Side-chain swaps in an antibody Fv modelled against a Campylobacter DUF7768 domain-containing protein

The target is a DUF7768 domain-containing protein from Campylobacter.

Target sequence: MKRTMRLVYVASPYASISVAKDENQRRQYAKKIAIRECQKVIGAGYEPISPVLAFCDVFDESDRERVMNACFELLSSCSYILCKKRL

Starting Fv, with heavy (HC) and light (LC) chains each numbered sequentially: VH: EVQLVQSGAEVKKPGESLKISCKGSGYSSTKPLVGWVRQMPGKGLEWMGVIFIGNSISRYSPSFQGQVTISADKSISTAYLQWSSLKASDTAMYYCARGGQMDGFGGIYLDMDVWGKGTTVTVSS VL: QSVLTQPPSASGTPGQRVTISCSGSSSDSDGYKVYWYQQLPGTAPKLFIYRNNKRPSGVPDRFSGSKSGTSASLAISGLRSEDEADYYCAASEINVLDLVFGTGTKVTVL

The predicted pose of the binder on its target:
Amino acid sequence: MKRTMRLVYVASPYASISVAKDENQRRQYAKKIAIRECQKVIGAGYEPISPVLAFCDVFDESDRERVMNACFELLSSCSYILCKKRL
Amino acid sequence: EVQLVQSGAEVKKPGESLKISCKGSGYSSTKPLVGWVRQMPGKGLEWMGVIFIGNSISRYSPSFQGQVTISADKSISTAYLQWSSLKASDTAMYYCARGGQMDGFGGIYLDMDVWGKGTTVTVSS
Amino acid sequence: QSVLTQPPSASGTPGQRVTISCSGSSSDSDGYKVYWYQQLPGTAPKLFIYRNNKRPSGVPDRFSGSKSGTSASLAISGLRSEDEADYYCAASEINVLDLVFGTGTKVTVL
Repeated sequence: MKRTMRLVYVASPYASISVAKDENQRRQYAKKIAIRECQKVIGAGYEPISPVLAFCDVFDESDRERVMNACFELLSSCSYILCKKRL
Repeated sequence: EVQLVQSGAEVKKPGESLKISCKGSGYSSTKPLVGWVRQMPGKGLEWMGVIFIGNSISRYSPSFQGQVTISADKSISTAYLQWSSLKASDTAMYYCARGGQMDGFGGIYLDMDVWGKGTTVTVSS
Repeated sequence: QSVLTQPPSASGTPGQRVTISCSGSSSDSDGYKVYWYQQLPGTAPKLFIYRNNKRPSGVPDRFSGSKSGTSASLAISGLRSEDEADYYCAASEINVLDLVFGTGTKVTVL
């Protein structure tokens, strides 16, 4: 019997992190946020997948088309998305 | 150029069901979102909700939650908007739009850049 | 849910500059983005400005957007007769996956 994975796409900030002074610092802040958001998913009993954690050290962020393709392909494999509540 | 083809105009009576469609010219992994917008006669634009074509995850505007169903069939690049029981107040133009953009590696923006021509729905006794 | 307020109408003569305001509540994040749509009579909306001040390919550079504080505006320089249309602002917070439209502004070219 095959177990169904309950994968949650963790959408979290990267390029919009305004407090970061350079790309290295932005990457470090983005990873910390992504880890925290993934831990919320684990606490809820689901399996997190973060495109920040998966790709930010792998792809050049400026290669927008390739990054977009990879991230949305990853999203297509998930059953849920972690997003913000409306105001 | 990407195009969205919406199903034809509908004339219905209150209480009838309806499902309208929005077909894209091919799936694009960089434009995974389809949104639905209502425009009542002589009124402004209203966001109804959005769906990710690739996995059918949807999100509704609060005003439309429980009022309509948004669905998709990724095998034919088509999104749907559906009512189980139409009301006269559902008389409107319904647009679909496609888009989506990322904030680097994660955040999702609603850059809706391709629009269908709309489907007119008329609900009257 | 908040409403984005626009003036009901704006007008100018050919060659003039017209601005349209968009005001309402904003979130406290850099992820709050404003969009502008043009709707010509009898047609679908078309995206003219995205994420505050960016123009899609094919939109004339005489259209510009800006955002300051809780306000945003669309400016049309060198007004032309083909610019006569309804204009809607819209806004979304990143990752909320919900868009809010403004009340709309009818631009008339005199």

All structures and outcomes described here are computed, not measured.

The first step combines HC Lys31→Arg in CDR-H1, HC Asp111→Glu in CDR-H3 and LC Gly31→Tyr in CDR-L1. None of the old residues has a steady target contact. Carrying these swaps, the binder is predicted to attach far more firmly, and it becomes the incumbent. LC Tyr31 packs against target Pro13 and Ser16, HC Arg31 grazes target Met68, and HC Glu111 makes no lasting contact. HC Ile108 also comes to rest on target Phe72, and HC Tyr109 hydrogen-bonds to target Ser16. The loops may be better seated, but this step cannot assign the gain to any one swap.

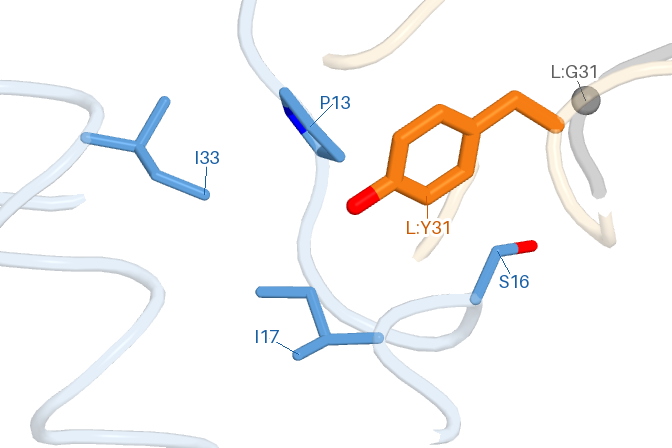
LC Gly31→Tyr with target Pro13, Ser16, Ile17 and Ile33, showing the old side chain in gray, the new one in orange and target residues in blue. These views use one predicted model apiece and draw its polar contacts as dashes; the text counts only contacts that most of the models share.

LC Asp30→Gly removes a CDR-L1 side chain from a residue that lies against target Ser16 and Ser18 and hydrogen-bonds to both. In this variant, the predicted hold on the target is about the same, and the incumbent stays. The glycine only brushes target Ser16. The lost bonds probably contribute little, as is common where water can substitute for a polar partner.

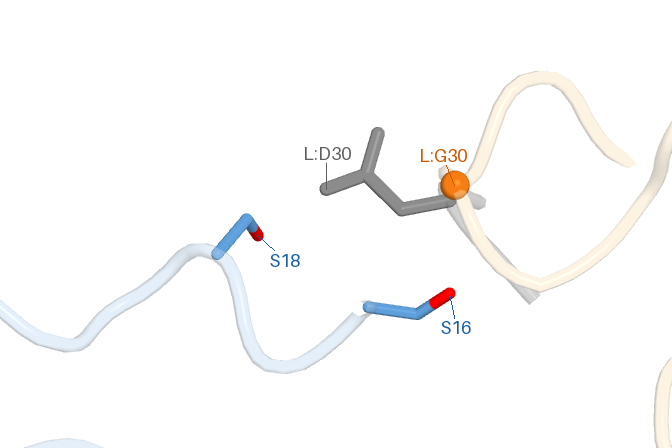
LC Asp30→Gly with target Ser16 and Ser18.

The next step combines HC Asn55→Pro in CDR-H2 with HC Asp103→Trp and HC Gly106→Leu in CDR-H3. HC Asn55 hydrogen-bonds to the backbone of target Leu75 and Cys78, and HC Asp103 to that of target Tyr14, Ala15 and Ser16 and to the serine side chain. HC Gly106 lightly touches target Tyr9, Ala11, Ser12, Pro51 and Cys71. The binder with these swaps is predicted to underperform the incumbent by a wide margin and is dropped. It has no reliable modelled placement, so new contacts cannot be read. Lost hydrogen bonds and crowding at the glycine are both plausible causes.

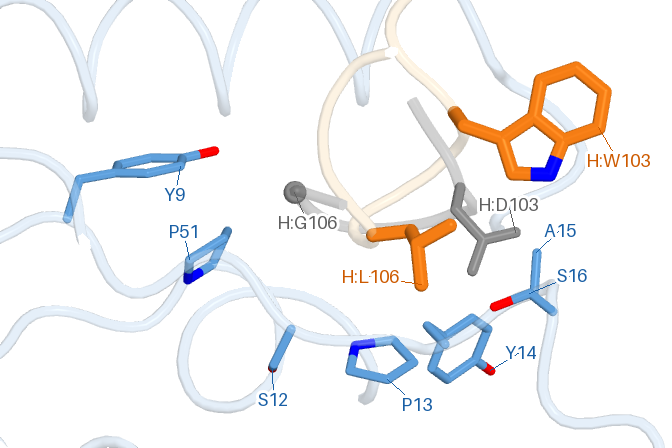
HC Asp103→Trp and HC Gly106→Leu with target Tyr9, Ser12, Pro13, Tyr14, Ala15, Ser16 and Pro51.

HC Asp103→Thr alone changes the residue bonded to the target loop from Tyr14 to Ser16. Predicted binding deteriorates after this swap, and the aspartate is kept. The threonine makes only glancing contact with target Ala15 and Arg64, and the hydrogen bonds to the loop disappear. A carboxylate can accept bonds from several backbone amides at once, which a short, neutral hydroxyl side chain probably cannot reproduce.

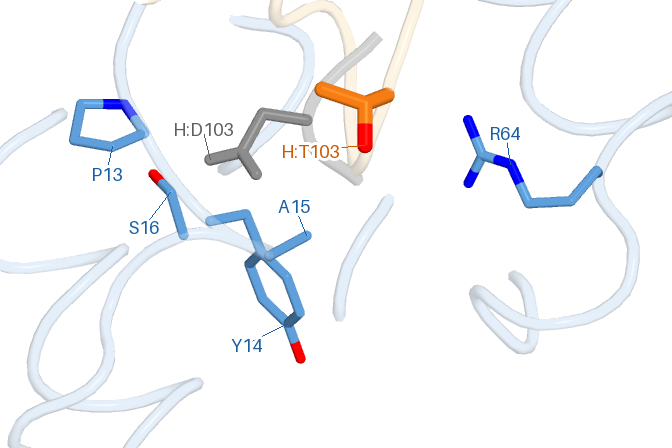
HC Asp103→Thr with target Pro13, Tyr14, Ala15, Ser16 and Arg64.

HC Thr30→Arg, HC Arg31→Lys and HC Asp103→Tyr follow together. The threonine rests on target Met68 and Asn69, the arginine skims Met68, and the aspartate holds the Tyr14 to Ser16 loop. After these swaps, the binder is expected to hold the target more loosely than the incumbent does, and none is retained. HC Arg30 forms a salt bridge with target Glu65, while HC Lys31 has no steady partner. HC Tyr103 leans on target Ala15 without hydrogen-bonding to the loop. That loss fits the threonine result, although the other swaps may contribute.

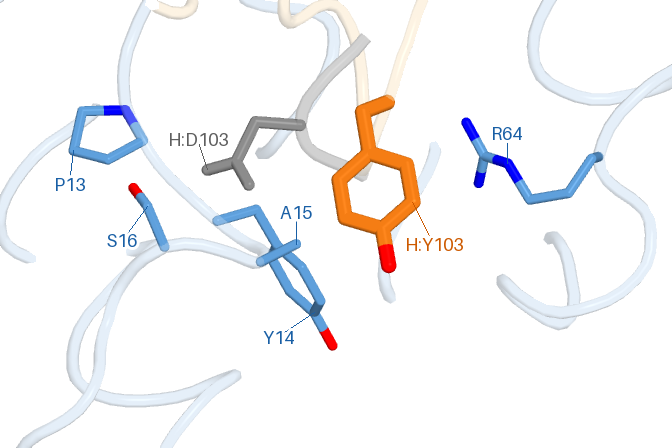
HC Asp103→Tyr with target Pro13, Tyr14, Ala15, Ser16 and Arg64.

HC Asn55→Trp replaces the amide that bonds to the backbone of target Leu75 and Cys78 and lies against Ser76. Carrying this swap, the binder is predicted to attach far less firmly, so the asparagine stays. The tryptophan packs against target Asn69 and Phe72 instead. The backbone bonds are gone, as are the contacts of HC Ile57 with target Ser79 and HC Arg59 with target Cys83. A compact hydrogen-bond donor seems to suit this helix end, whereas the large ring probably displaces CDR-H2.

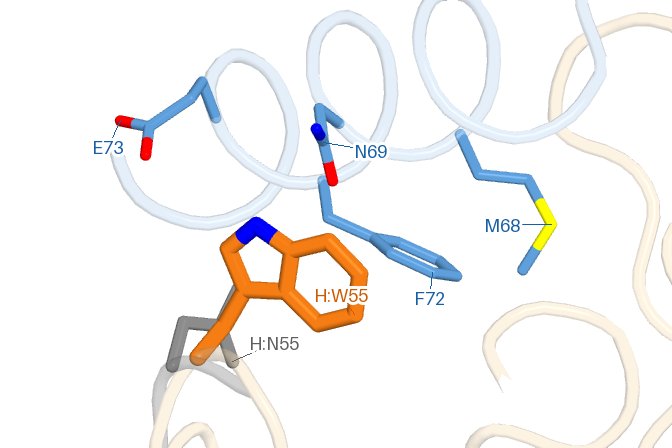
HC Asn55→Trp with target Met68, Asn69, Phe72 and Glu73, the old binder laid onto the new pose.

HC Gly104→Val adds a branched side chain to a CDR-H3 residue whose backbone hydrogen-bonds to target Arg64. In this variant, the modelled hold is much weaker, and the swap is discarded. The valine contacts target Arg64 and Val67, but the hydrogen bond is lost. The loop may need a backbone conformation or a close approach that glycine allows and valine hinders.

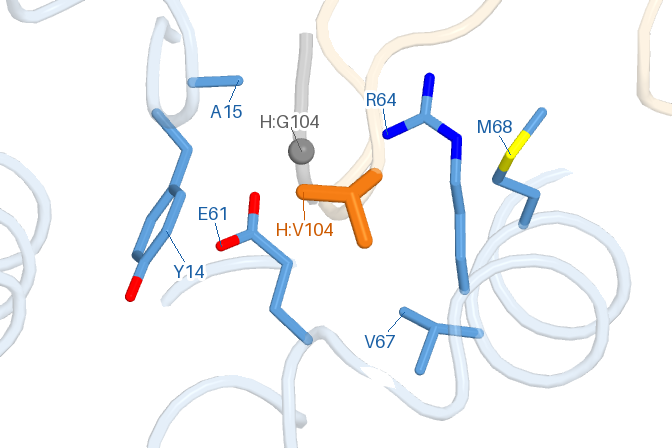
HC Gly104→Val with target Tyr14, Ala15, Glu61, Arg64, Val67 and Met68.

HC Leu33→Phe enlarges a CDR-H1 residue that has no steady target contact. The binder with this swap is predicted to outbind the incumbent and replaces it. The new ring packs against target Phe72, and HC Arg59 gains a hydrogen bond to the backbone of target Lys84. Phenylalanine probably reaches a hydrophobic helix face that leaves leucine just short, extending a cluster that already includes HC Pro32, HC Met102 and HC Ile108.

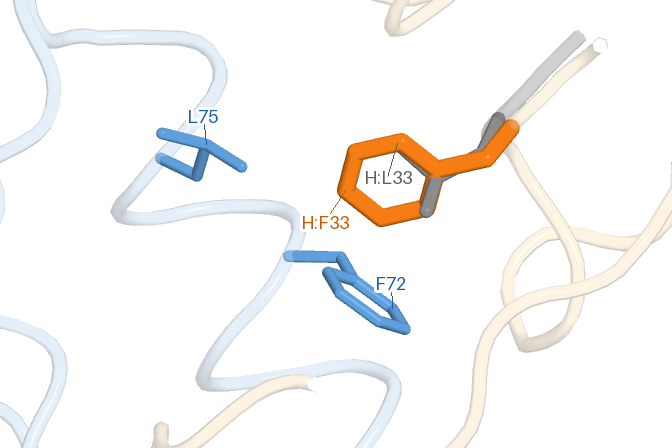
HC Leu33→Phe with target Phe72 and Leu75.

HC Arg31→Tyr changes a residue that only grazes target Met68. Predicted binding deteriorates, and the arginine remains. The tyrosine finds no steady partner, and neighbouring HC Thr30 loses its contacts with target Glu65 and Met68. The swapped residue's own contacts do little to explain the result, so an indirect effect on CDR-H1 is possible.

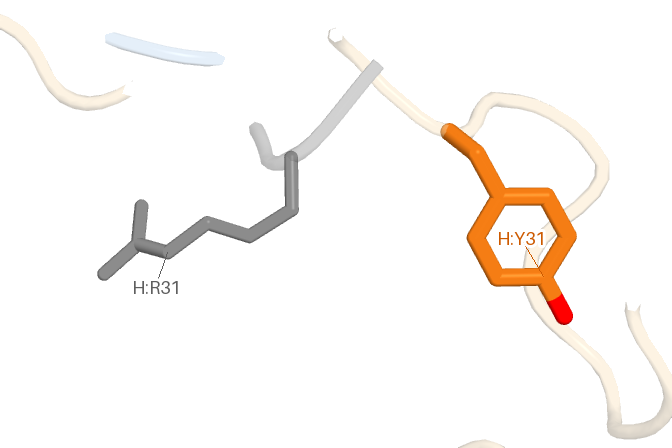
HC Arg31→Tyr, with the old binder laid onto the new pose and no target residue close enough to be drawn.

LC Tyr31→Gly restores the starting residue, removing the ring that lies on target Pro13 and Ser16. After this swap, the binder is expected to hold on about as tightly as the incumbent, which keeps its tyrosine. The glycine just reaches target Ser16, and the hydrogen bonds of HC Gly107 to target Ser12 and HC Tyr109 to target Ser16 are lost. Despite its contacts, the tyrosine appears dispensable in this background, which cautions against crediting it with the first step's gain.

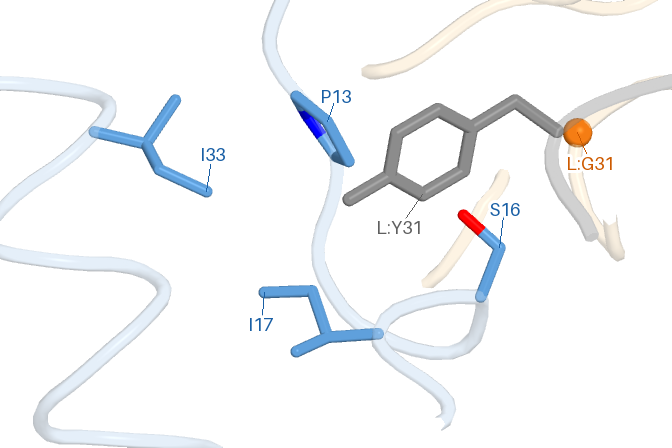
LC Tyr31→Gly with target Pro13, Ser16, Ile17 and Ile33.

Another step pairs LC Tyr31→Gly with HC Gln101→His and HC Met102→Pro in CDR-H3. The tyrosine covers target Pro13 and Ser16, the glutamine brushes Met68, and the methionine packs against Met68, Cys71 and Phe72. Carrying these swaps, the binder is predicted to attach less firmly and is set aside. HC His101 has no steady contact, and HC Pro102 reaches only target Met68. Because the LC swap is neutral alone, the HC pair is the likelier cause, perhaps through loss of methionine's long, flexible hydrophobic reach.

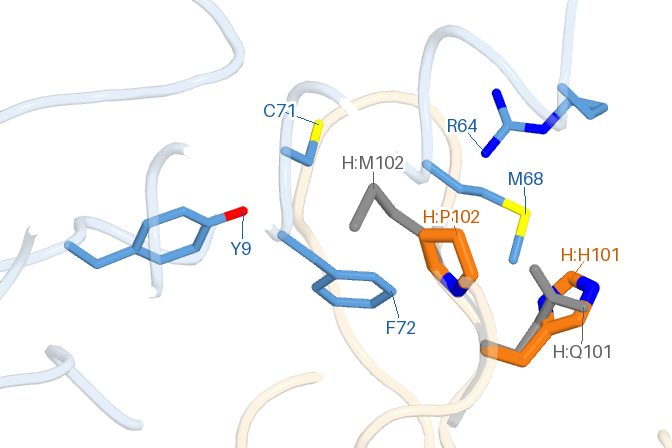
HC Met102→Pro and HC Gln101→His with target Tyr9, Arg64, Met68, Cys71 and Phe72.

HC Phe52→Leu in CDR-H2 accompanies HC Asp103→Ala and HC Phe105→Leu in CDR-H3. HC Phe52 lies on target Phe72, Leu75 and Ser76, and HC Asp103 bonds to the Tyr14 to Ser16 loop. HC Phe105 sits among target Tyr14, Val52, Phe55, Cys56, Glu61 and Val67. In this variant, the predicted hold is far weaker, and the incumbent stands. HC Leu52 retains only target Leu75, and HC Ala103 has no lasting contact. HC Leu105 stays in the pocket, gaining target Pro51 but losing Val52 and Glu61. Reduced packing and lost hydrogen bonds may both matter, but their shares cannot be separated.

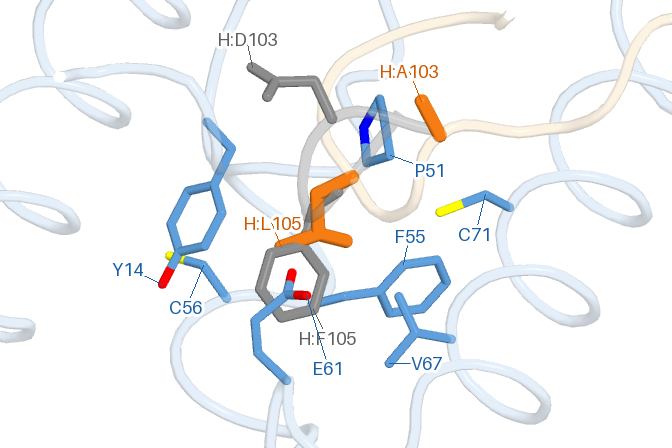
HC Phe105→Leu and HC Asp103→Ala with target Tyr14, Pro51, Phe55, Cys56, Glu61, Val67 and Cys71.

HC Phe33→Leu, HC Gln101→Tyr and LC Tyr31→Gly alter residues that respectively pack on target Phe72, skim Met68, and cover Pro13 and Ser16. The binder with these swaps is predicted to underperform the incumbent and is not carried forward. HC Tyr101 packs against target Met68, but HC Leu33 and HC Phe52 both lose target Phe72. The decline is consistent with undoing the earlier phenylalanine gain, although HC Tyr101 is not tested alone.

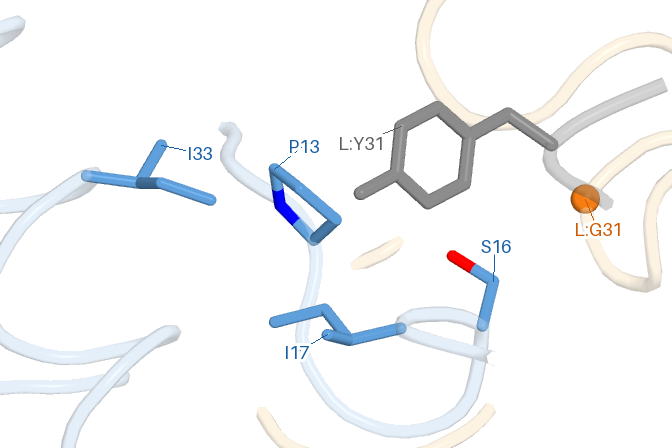
LC Tyr31→Gly with target Pro13, Ser16, Ile17 and Ile33.

HC Thr30→Ile and HC Phe52→Trp are combined with LC Ser26→Val in CDR-L1. The threonine contacts target Glu65 and Met68, the phenylalanine contacts Phe72, Leu75 and Ser76, and the serine grazes Leu87. Predicted binding deteriorates sharply, and all three swaps are dropped. Both new HC residues keep their predecessors' partners, while LC Val26 has none and HC Pro62 leaves target Arg86. These modest contact changes do not explain so large a loss.

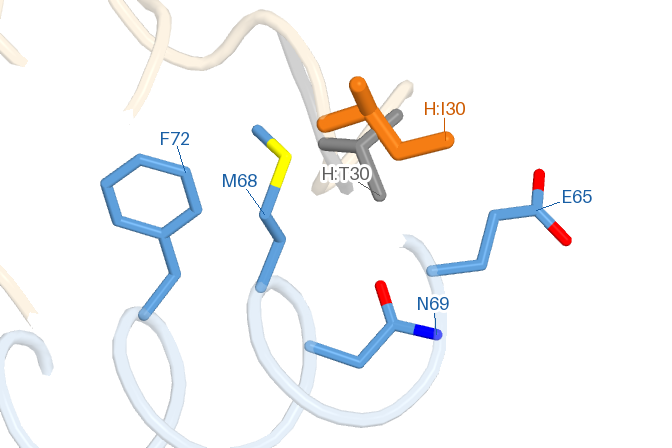
HC Thr30→Ile with target Glu65, Met68, Asn69 and Phe72.

HC Ser29→Arg replaces a CDR-H1 residue that hydrogen-bonds to target Asn69. After this swap, the binder is expected to hold on about as tightly as the incumbent, which remains in place. The arginine forms a salt bridge with target Glu73 instead, apparently trading one polar contact for another of similar value.

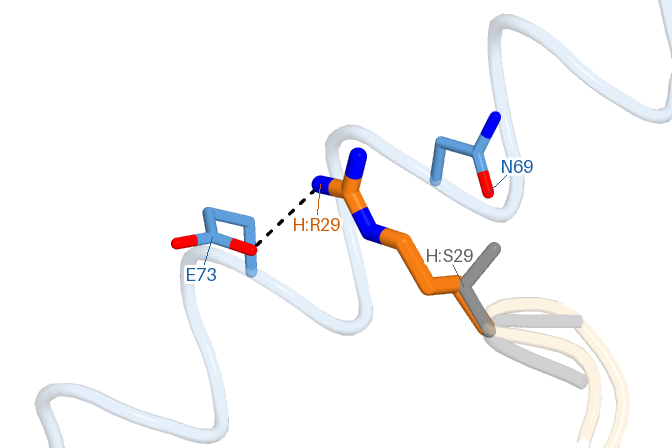
HC Ser29→Arg with target Asn69 and Glu73.

The best design overall carries HC Lys31→Arg, HC Leu33→Phe, HC Asp111→Glu and LC Gly31→Tyr. Its interface is confidently modelled, and it is predicted to bind far better than the starting Fv.

Final sequence: VH: EVQLVQSGAEVKKPGESLKISCKGSGYSSTRPFVGWVRQMPGKGLEWMGVIFIGNSISRYSPSFQGQVTISADKSISTAYLQWSSLKASDTAMYYCARGGQMDGFGGIYLEMDVWGKGTTVTVSS VL: QSVLTQPPSASGTPGQRVTISCSGSSSDSDYYKVYWYQQLPGTAPKLFIYRNNKRPSGVPDRFSGSKSGTSASLAISGLRSEDEADYYCAASEINVLDLVFGTGTKVTVL

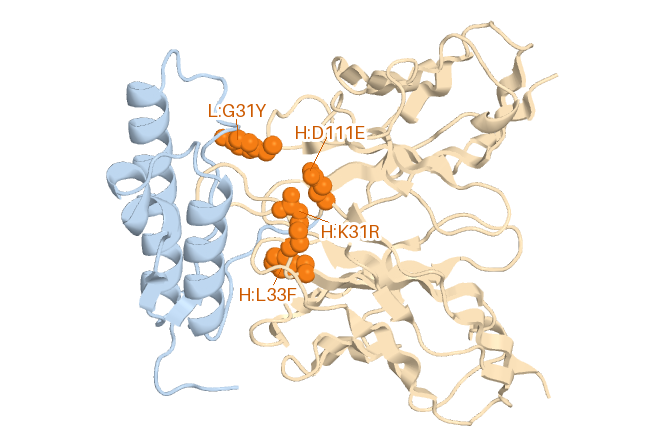
The whole final complex, with the target in pale blue, the binder in pale orange and side chains that differ from the start as orange spheres.

Against this target, the predictions favor hydrophobic coverage of the helix bearing Met68, Cys71, Phe72 and Leu75, together with precise backbone hydrogen bonds. Single swaps support phenylalanine at HC 33 against target Phe72, aspartate at HC 103 for the Tyr14 to Ser16 loop, asparagine at HC 55 for the Leu75 and Cys78 backbone, and glycine at HC 104 beside Arg64. Arginine is preferred to tyrosine at HC 31, for unclear reasons. Combined swaps suggest, less certainly, keeping HC Phe52, HC Met102, HC Phe105 and HC Gly106. CDR-L3 adds untested salt bridges, from LC Glu93 to target Lys84 and from LC Asp98 to target Arg86, while HC 29, LC 30 and LC 31 tolerate the changes tried. The predictions disfavor trading backbone hydrogen bonds for bulk, and they give no sign that an added salt bridge from CDR-H1 improves binding.